# Side-chain substitutions in an antibody Fv against a Bacillus ArsR-type protein

The target, an HTH arsR-type domain-containing protein from Bacillus: MTNTFYTETNELERAAEILRVLAHPARLQIVHLLIKKKSLHVFELQKSLSMLQVTVSQHLNKMRSHRVVSYERKGTEIHYRVDDEQVKKTVKVLIG

The starting antibody Fv: VH: QITLKESGPTLVKPTQTLTLTCTFSGFSLSNYDVVVSWIRQPPGKALEWLASINSEDLKEYNPSLKSRLTVTKDTSKNQVVLTMTNMDPVDTATYYCARIYGRATDYWGQGTLVTVSS VL: DIQMTQSPSSLSTSVGDRVTITCRASQDISNFLAWYQQKPGKAPKLLIYDATKLQSGVASRFSGSGSGTDFTFTISSLQPEDVATYFCQQLFTNVFTFGQGTKLEIK

The two are predicted to dock like this:
């Protein structure tokens, strides 16, 4: 008999992971801007949000390691984006 | 009131390791907008940025000195520690710790003169 | 690394004169630039942040302008207490480089 507990636990673990990662004002700002603009380079985020590069990069690295953001290459640059639909919906509910 | 104060030896012999402690009050490194930096100034010369550490333990070093520098923090003690190895007479300088908040270095310690001499 | 080139390296002028100091960044740093005053034997003091904004408690004769790569610091009417060395600093990258400084004297 298939144990549905494993499936439910994995879904809850992922949801908790997303919420833990989003539980930071700077990360919410970055994700909100990425959703709005679709894709941005670190320098664009830094200028738009008036953040030090270390601050933006640190938050992007944390969010990427937890699959809250992803990146794509555009020529020689790396641009960040949000692909996870649960992340997009969560941020829209919390801050519009 | 925000203050920072450098402490450590004022005289170091060549090849020795310098350890300086910055003790600060009126703010916390738990704040994600705060960076603590070490800067030095040889007598009569320009300011030289050495190292920085932020709330999430991200460390940055002056590339020309990176192999000689280590920065660490103890958030519960409001302290940041700089270690610089293989000291040489050219490293004689006033060493400052300072706070970066937002996009400026807004508070500086008084500085401590470290002389490297035989 | 972003290089910050400050000009002039020294300046001697009269009380009441307008003083202009420039700082050029080797790449676009937006408005992530600060200006500091340092008197002999003292730590630097923040005057201007975000290229143009006056720090609290700083006299209104001090001002900053510019964005991108070219920045200007101005003292509208030099006072005797303004004798100091002035530094710019970029804060756009994680290597927080300073200009080499401008020594201001009264002739």
């Amino acid at each position: 008999m298939t144990n549905t507990f494993y499936t439910e636990t994995n879904e809850l673990e992922r949801a908790a992971e997303i919420l833990r990662v989003l539980a930071h004002p700077a990360r919410l700002q970055i994700v909100h801007l990425l959703i709005k603009k679709k894709s941005l380079h670190v320098f664009e985020l830094q200028k738009s949000l008036s953040m030090l590069q270390v601050t933006v990069s640190q938050h992007l690295n944390k969010m990427r390691s937890h699959r809250v953001v992803s990146y794509e290459r555009k020529g020689t640059e790396i641009h960040y984006r949000v692909d996870d639909e649960q992340v997009k919906k969560t941020v829209k509910v919390l801050i519009g | 009131q925000i203050t920072l104060k450098e402490s450590g030896p004022t005289l170091v012999k060549p090849t020795q390791t310098l350890t300086l402690t910055c003790t600060f009050s009126g703010f916390s490194l738990s704040n994600y907008d705060v960076v603590v930096s070490w800067i030095r100034q040889p007598p009569g010369k320009a300011l030289e940025w050495l190292a920085s550490i932020n709330s999430e333990d991200l460390k940055e070093y002056n590339p020309s000195l990176k192999s000689r520098l280590t920065v660490t923090k103890d958030t519960s003690k409001n302290q940041v520690v700089l270690t610089m190895t293989n000291m040489d007479p050219v490293d004689t300088a006033t060493y400052y710790c300072a706070r970066i908040y937002g996009r400026a270095t807004d508070y500086w310690g008084q500085g401590t003169l470290v002389t490297v001499s035989s | 690394d972003i290089q910050m080139t400050q000009s002039p390296s020294s300046l001697s002028t009269s009380v009441g004169d307008r003083v202009t100091i420039t700082c050029r960044a080797s790449q676009d740093i937006s408005n992530f630039l600060a200006w500091y005053q340092q008197k002999p034997g003292k730590a630097p003091k923040l005057l201007i942040y975000d290229a143009t904004k006056l720090q609290s408690g700083v006299a209104s004769r001090f001002s900053g302008s510019g964005s991108g790569t070219d920045f200007t610091f101005t003292i509208s009417s030099l006072q005797p207490e303004d004798v100091a060395t002035y530094f710019c600093q970029q804060l756009f990258t994680n290597v927080f480089t300073f200009g080499q400084g401008t020594k201001l004297e009264i002739k």

Antibody residues carry the prefix H: or L: for the heavy or light chain and are numbered sequentially along each chain. Residues without a prefix belong to the target. All structures and binding outcomes here were computed, and none was measured.

The modelled site centred on the target's F43 to Q58 stretch, where a loop containing S50, M51 and L52 joined two helices. The light chain covered F43, Q46 and K47 on the first helix, the loop, and Q53 and V54 on the second. The heavy chain met S50, V54 and Q58, and reached a separate patch around H24.

## H:R103L and L:N94Y

H:R103 in CDR-H3 hydrogen-bonded to the S50 backbone, while L:N94 in CDR-L3 lay against Q53 and V54 and bonded to the V54 backbone. Replacing them with leucine and tyrosine left predicted affinity about the same, and the starting design remained the parent. H:L103 touched S50, M51 and L52, and L:Y94 touched V54 and bonded to Q53 through its own backbone. The new contacts may have offset the lost hydrogen bonds.

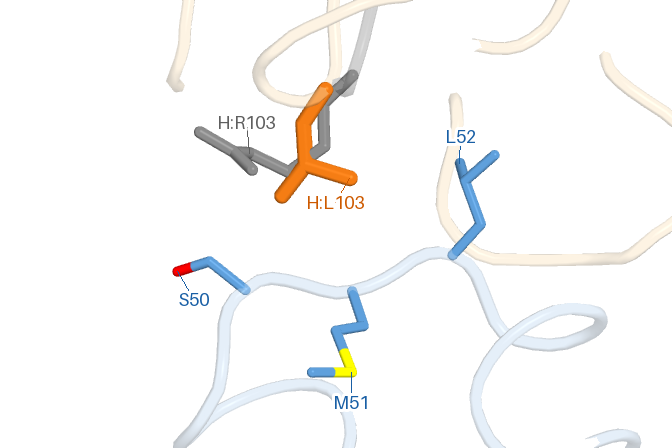
H:R103L beside S50, M51 and L52, with the old side chain in gray, the new one in orange and target residues in blue. Here and below, any dashes link polar atoms that lie close in one sampled model; only those that persist from model to model count as bonds in the text.

## H:Y32L and H:R103E

Leucine replaced the CDR-H1 tyrosine resting on H24, P25 and A26, and glutamate replaced the arginine at S50. The result was a large predicted loss. The complex could not be modelled reliably, so contacts offered no explanation.

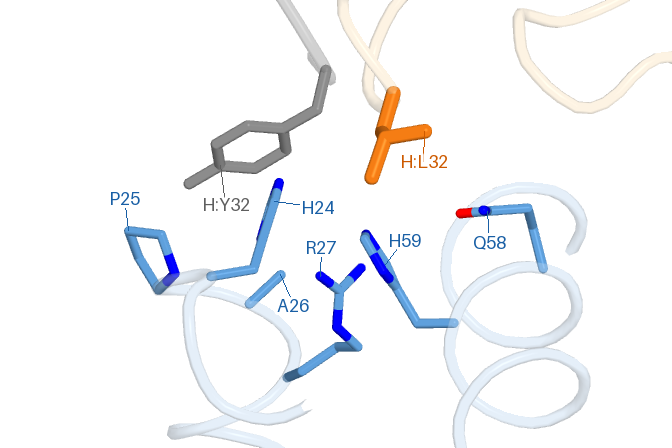
H:Y32L with H24, P25, A26, R27, Q58 and H59.

## H:Y32D and L:L91Y

The same tyrosine beside H24 became aspartate, and L:L91, which grazed L52, became tyrosine. This pair was expected to reduce affinity. H:D32 formed salt bridges with R27 and K62, other heavy-chain residues gained hydrogen bonds, and L:Y91 settled against L52, but L:S30 lost contact with K47. The antibody may have shifted at a cost that the added polar contacts did not repay.

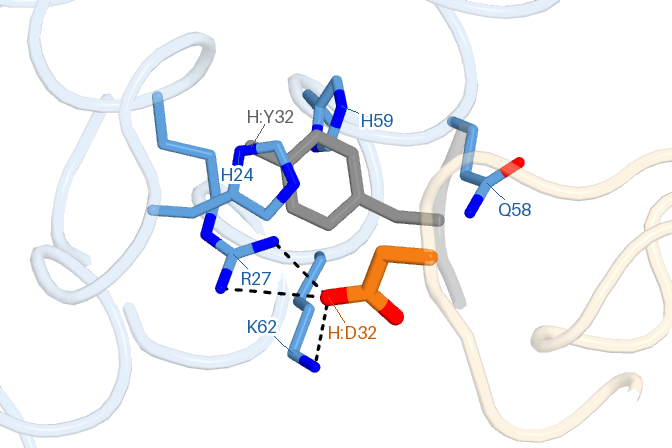
H:Y32D with H24, R27, Q58, H59 and K62, the old binder superimposed on the new pose.

## H:L58M and L:N94D

Methionine replaced H:L58, a CDR-H2 contact with V54, and aspartate replaced the asparagine beside Q53 and V54. A predicted gain made this variant the parent. H:M58 reached S57 and Q58 as well as V54, while L:D94 kept the asparagine's contacts and added a bond from its backbone to Q53. The longer, flexible methionine may have followed the helix surface better, although this variant could not separate the two effects.

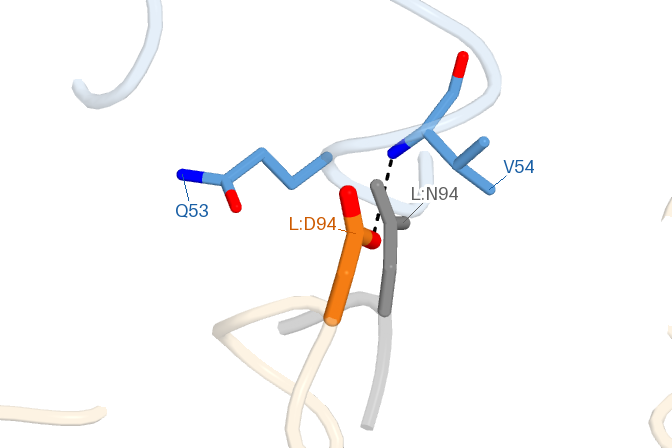
L:N94D beside Q53 and V54.

## H:R103M and L:L91N

The arginine bonded to S50 became methionine, and L:L91, which in this parent lay against L52, became asparagine. Predicted affinity fell sharply. No dependable binding geometry emerged. Removing a hydrogen-bond donor and placing an amide beside a hydrophobic residue were both plausible costs.

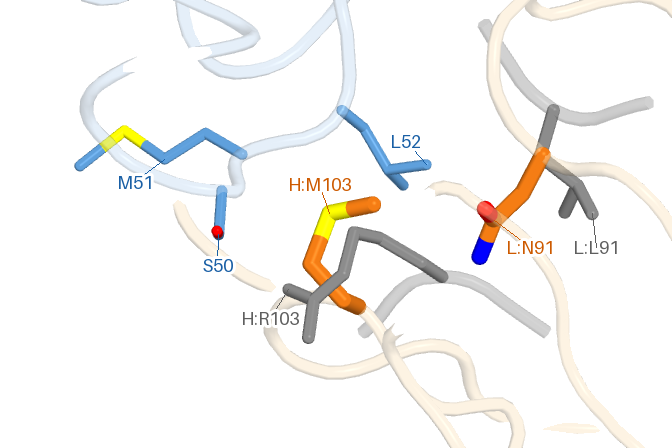
H:R103M and L:L91N with S50, M51 and L52.

## H:D33E and H:R103K

H:D33, which had no consistent target contact, became glutamate, and the arginine at the S50 backbone became lysine. These substitutions were expected to enhance affinity, and both passed into the new parent. H:K103 lay against S50 and hydrogen-bonded to it, whereas H:E33 still lacked a steady partner. Lysine may have fitted the loop better while preserving the charge, but an indirect contribution from glutamate could not be excluded.

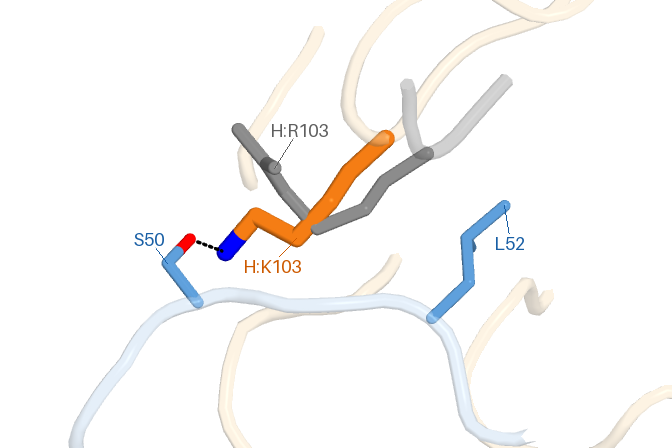
H:R103K beside S50 and L52.

## L:T93N

L:T93, in marginal contact with Q53, was changed to asparagine, giving a predicted loss. The new residue touched Q53 just as lightly, so contacts did not explain the result. The branched threonine may have helped to shape CDR-L3.

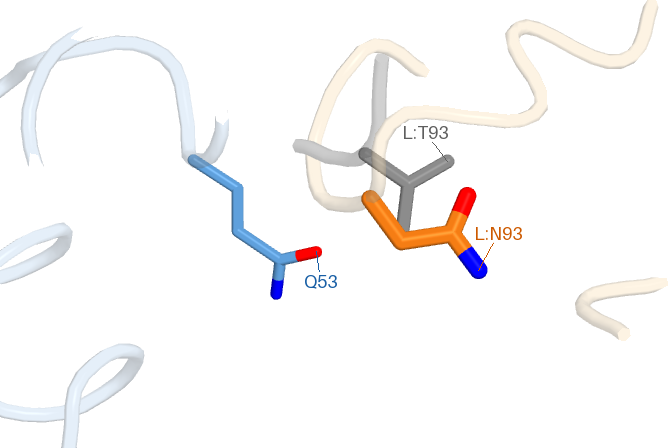
L:T93N beside Q53.

## L:L91K

Lysine replaced the leucine that skimmed L52. This substitution alone was expected to reduce affinity greatly. L:K91 made fuller contact with L52, but probably paid a desolvation penalty for bringing a charge against a nonpolar side chain.

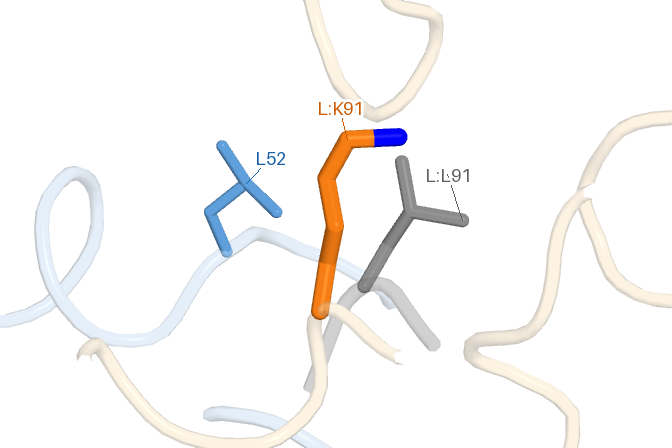
L:L91K beside L52.

## H:M58E

The methionine lying across V54 and Q58 was exchanged for glutamate. A predicted loss followed. H:E58 scarcely reached either residue, suggesting that a carboxylate covered this surface less well than a thioether.

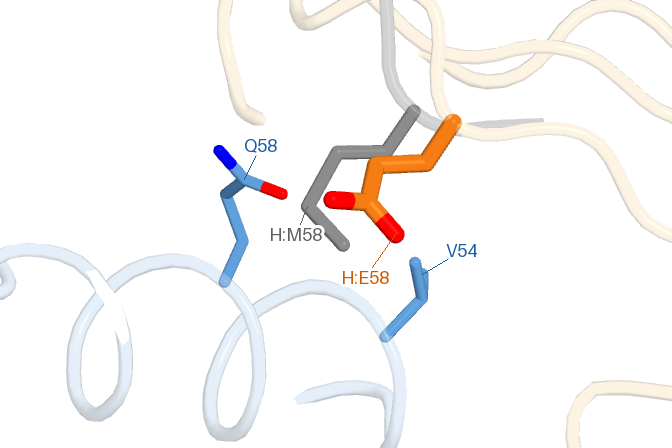
H:M58E with V54 and Q58.

## L:F32R and L:L91Y

L:F32 in CDR-L1, which covered Q46, S50 and M51, became arginine, and the leucine near L52 became tyrosine. The predicted loss was large, and the antibody could not be placed with confidence. Losing the aromatic face or crowding L52 might have been responsible.

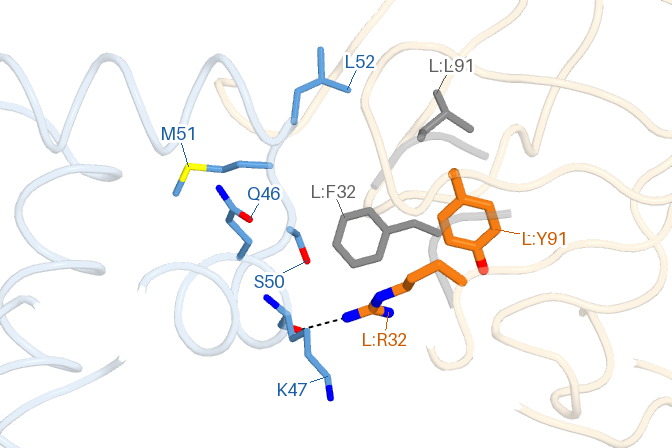
L:F32R and L:L91Y with Q46, K47, S50, M51 and L52.

## H:G102R and L:F32W

Arginine replaced H:G102, which brushed L52, and tryptophan replaced the phenylalanine over Q46, S50 and M51. Together they were expected to reduce affinity severely. The modelled arrangement was uncertain, but both residues added bulk near the same target loop, where room may have been limited.

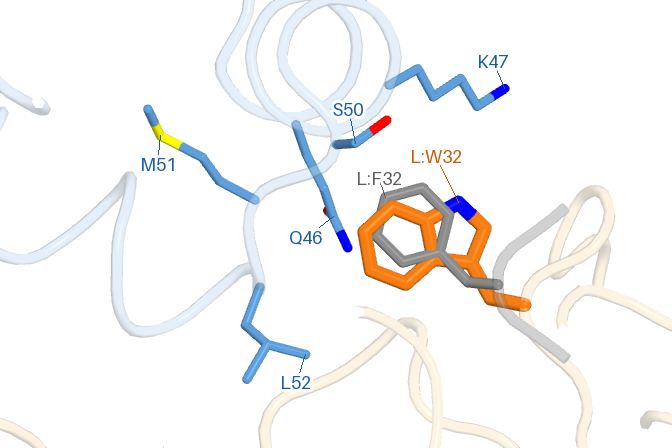
L:F32W with Q46, K47, S50, M51 and L52.

## H:G102Y and L:F92Y

Tyrosine replaced both the glycine near L52 and L:F92, which rested on F43, Q46 and K47 and bonded to Q46 through its backbone. The variant showed a predicted loss. L:Y92 retained those contacts, and H:Y102 only grazed S50 and L52. Neither added a substantial interaction, and the cause of the loss remained unclear.

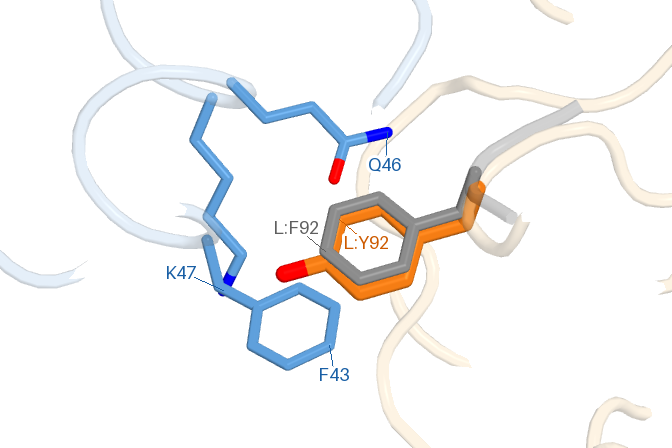
L:F92Y with F43, Q46 and K47.

## L:D94N

The aspartate that touched Q53 and V54 and bonded to the V54 backbone was returned to asparagine. Predicted affinity was essentially unchanged, and the parent kept aspartate. L:N94 preserved these contacts and added a hydrogen bond to Q53. Charge therefore seemed unimportant here, which pointed to H:L58M as the likelier source of their earlier joint gain.

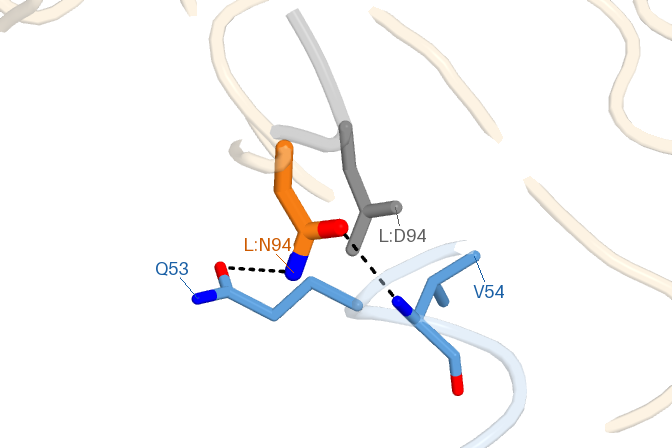
L:D94N beside Q53 and V54.

## H:M58Y

Tyrosine took the place of the methionine on V54 and Q58. There was no clear predicted gain or loss, so methionine stayed. H:Y58 held both contacts and hydrogen-bonded to N61. Coverage by a large, uncharged side chain apparently mattered more than the extra bond.

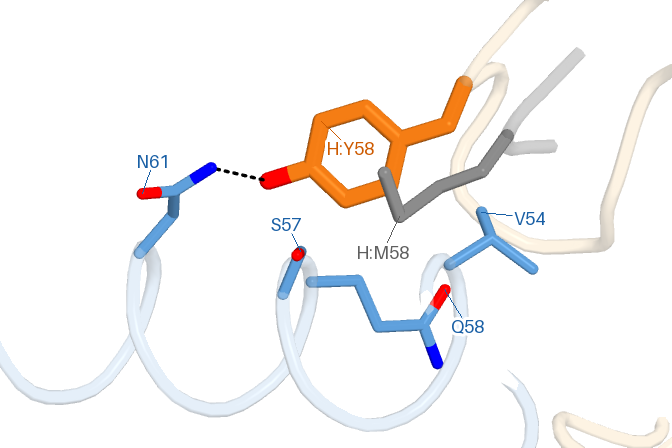
H:M58Y with V54, S57, Q58 and N61.

## L:F32S and L:D94K

Serine replaced the ring over Q46, S50 and M51, and lysine replaced the aspartate at the V54 backbone. A large predicted loss resulted, with no trustworthy model of the complex. The variant had given up both an aromatic surface and a hydrogen-bond acceptor, and either could have mattered.

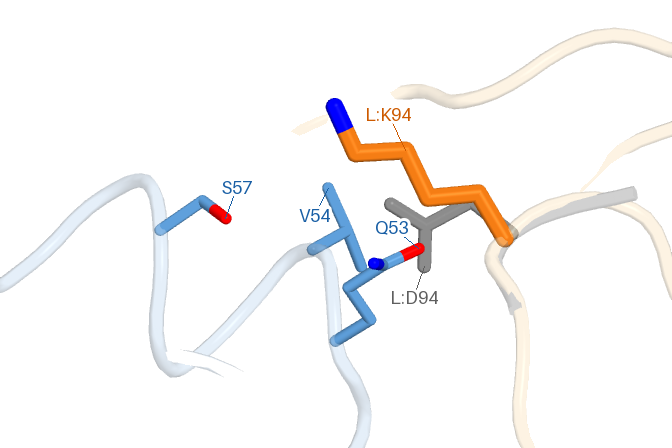
L:D94K with Q53, V54 and S57.

## H:Y32D

The tyrosine on H24, P25 and A26 was changed to aspartate, this time alone. The substitution was expected to enhance affinity, and the variant became the parent. H:D32 exchanged the ring's contacts for a hydrogen bond to H24, which may have suited the histidine better. The earlier loss with H:Y32D could thus have come from L:L91Y, although the parents also differed.

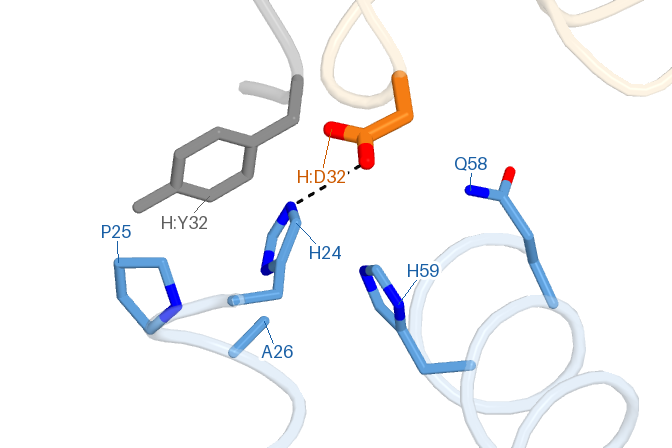
H:Y32D with H24, P25, A26, Q58 and H59.

## L:D94E

The aspartate beside Q53 and V54 was lengthened by one methylene to glutamate. This brought a large predicted loss. L:E94 still touched Q53 but lost both the V54 contact and the bond to its backbone. Since charge was conserved, the extra length had probably put the acceptor out of position.

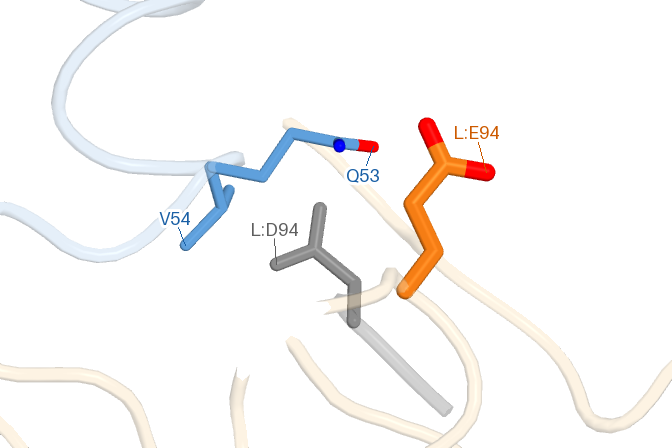
L:D94E beside Q53 and V54.

## H:G102N and L:F92Y

The glycine bordering L52 became asparagine, and the phenylalanine on F43, Q46 and K47 became tyrosine. The pair was expected to reduce affinity. H:N102 found no stable partner, L:Y92 kept the old contacts, and H:K103 gained an L52 contact and a bond to the S50 backbone. These changes did not account for the loss. Because L:F92Y was only tested alongside a replacement of H:G102, its own effect remained unknown.

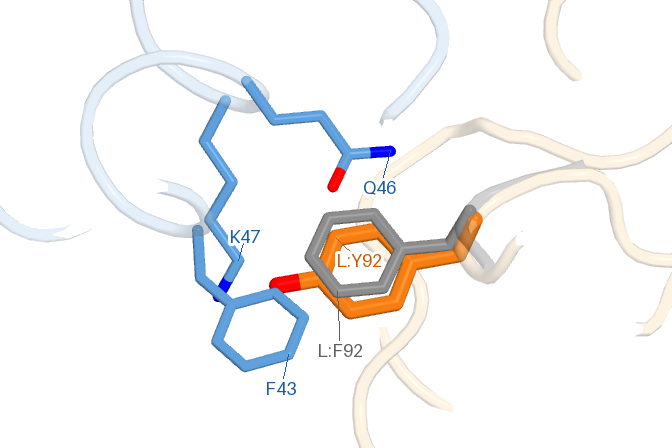
L:F92Y beside F43, Q46 and K47.

## The resulting design and the target's preferences

The highest-ranked design: VH: QITLKESGPTLVKPTQTLTLTCTFSGFSLSNDEVVVSWIRQPPGKALEWLASINSEDMKEYNPSLKSRLTVTKDTSKNQVVLTMTNMDPVDTATYYCARIYGKATDYWGQGTLVTVSS VL: DIQMTQSPSSLSTSVGDRVTITCRASQDISNFLAWYQQKPGKAPKLLIYDATKLQSGVASRFSGSGSGTDFTFTISSLQPEDVATYFCQQLFTDVFTFGQGTKLEIK

It carried H:Y32D, H:D33E, H:L58M, H:R103K and L:N94D. Together they gave a large predicted gain over the start, with an interface modelled at moderate confidence.

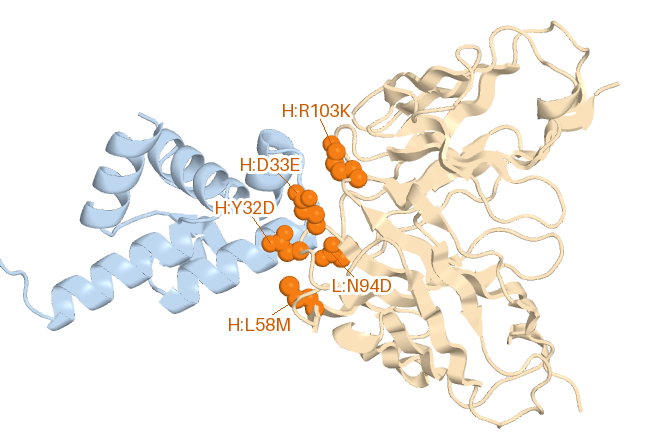
The whole final complex, with the target in pale blue, the binder in pale orange and side chains that differ from the start as orange spheres.

On the light chain, the predictions favored keeping phenylalanine at L:32 and L:92 to cover F43, Q46, K47, S50 and M51, although neither position was varied alone. L:D28 and L:S30, never substituted, met K47 with a salt bridge and a close contact. L:94 called for a short acceptor, aspartate or asparagine, at the V54 backbone.

On the heavy chain, they favored aspartate at H:32 facing H24, methionine or tyrosine at H:58 across V54 and Q58, and lysine at H:103 against S50, introduced together with H:E33. H:N54 and H:E56 supplied further, untested contacts with Q58.

The predictions argued against lysine at L:91, glutamate at H:58 or L:94, and asparagine at L:93. Every variant that replaced L:L91 or H:G102 also lost predicted affinity, so the leucine and glycine flanking L52 appeared best left in place despite their light contact with it.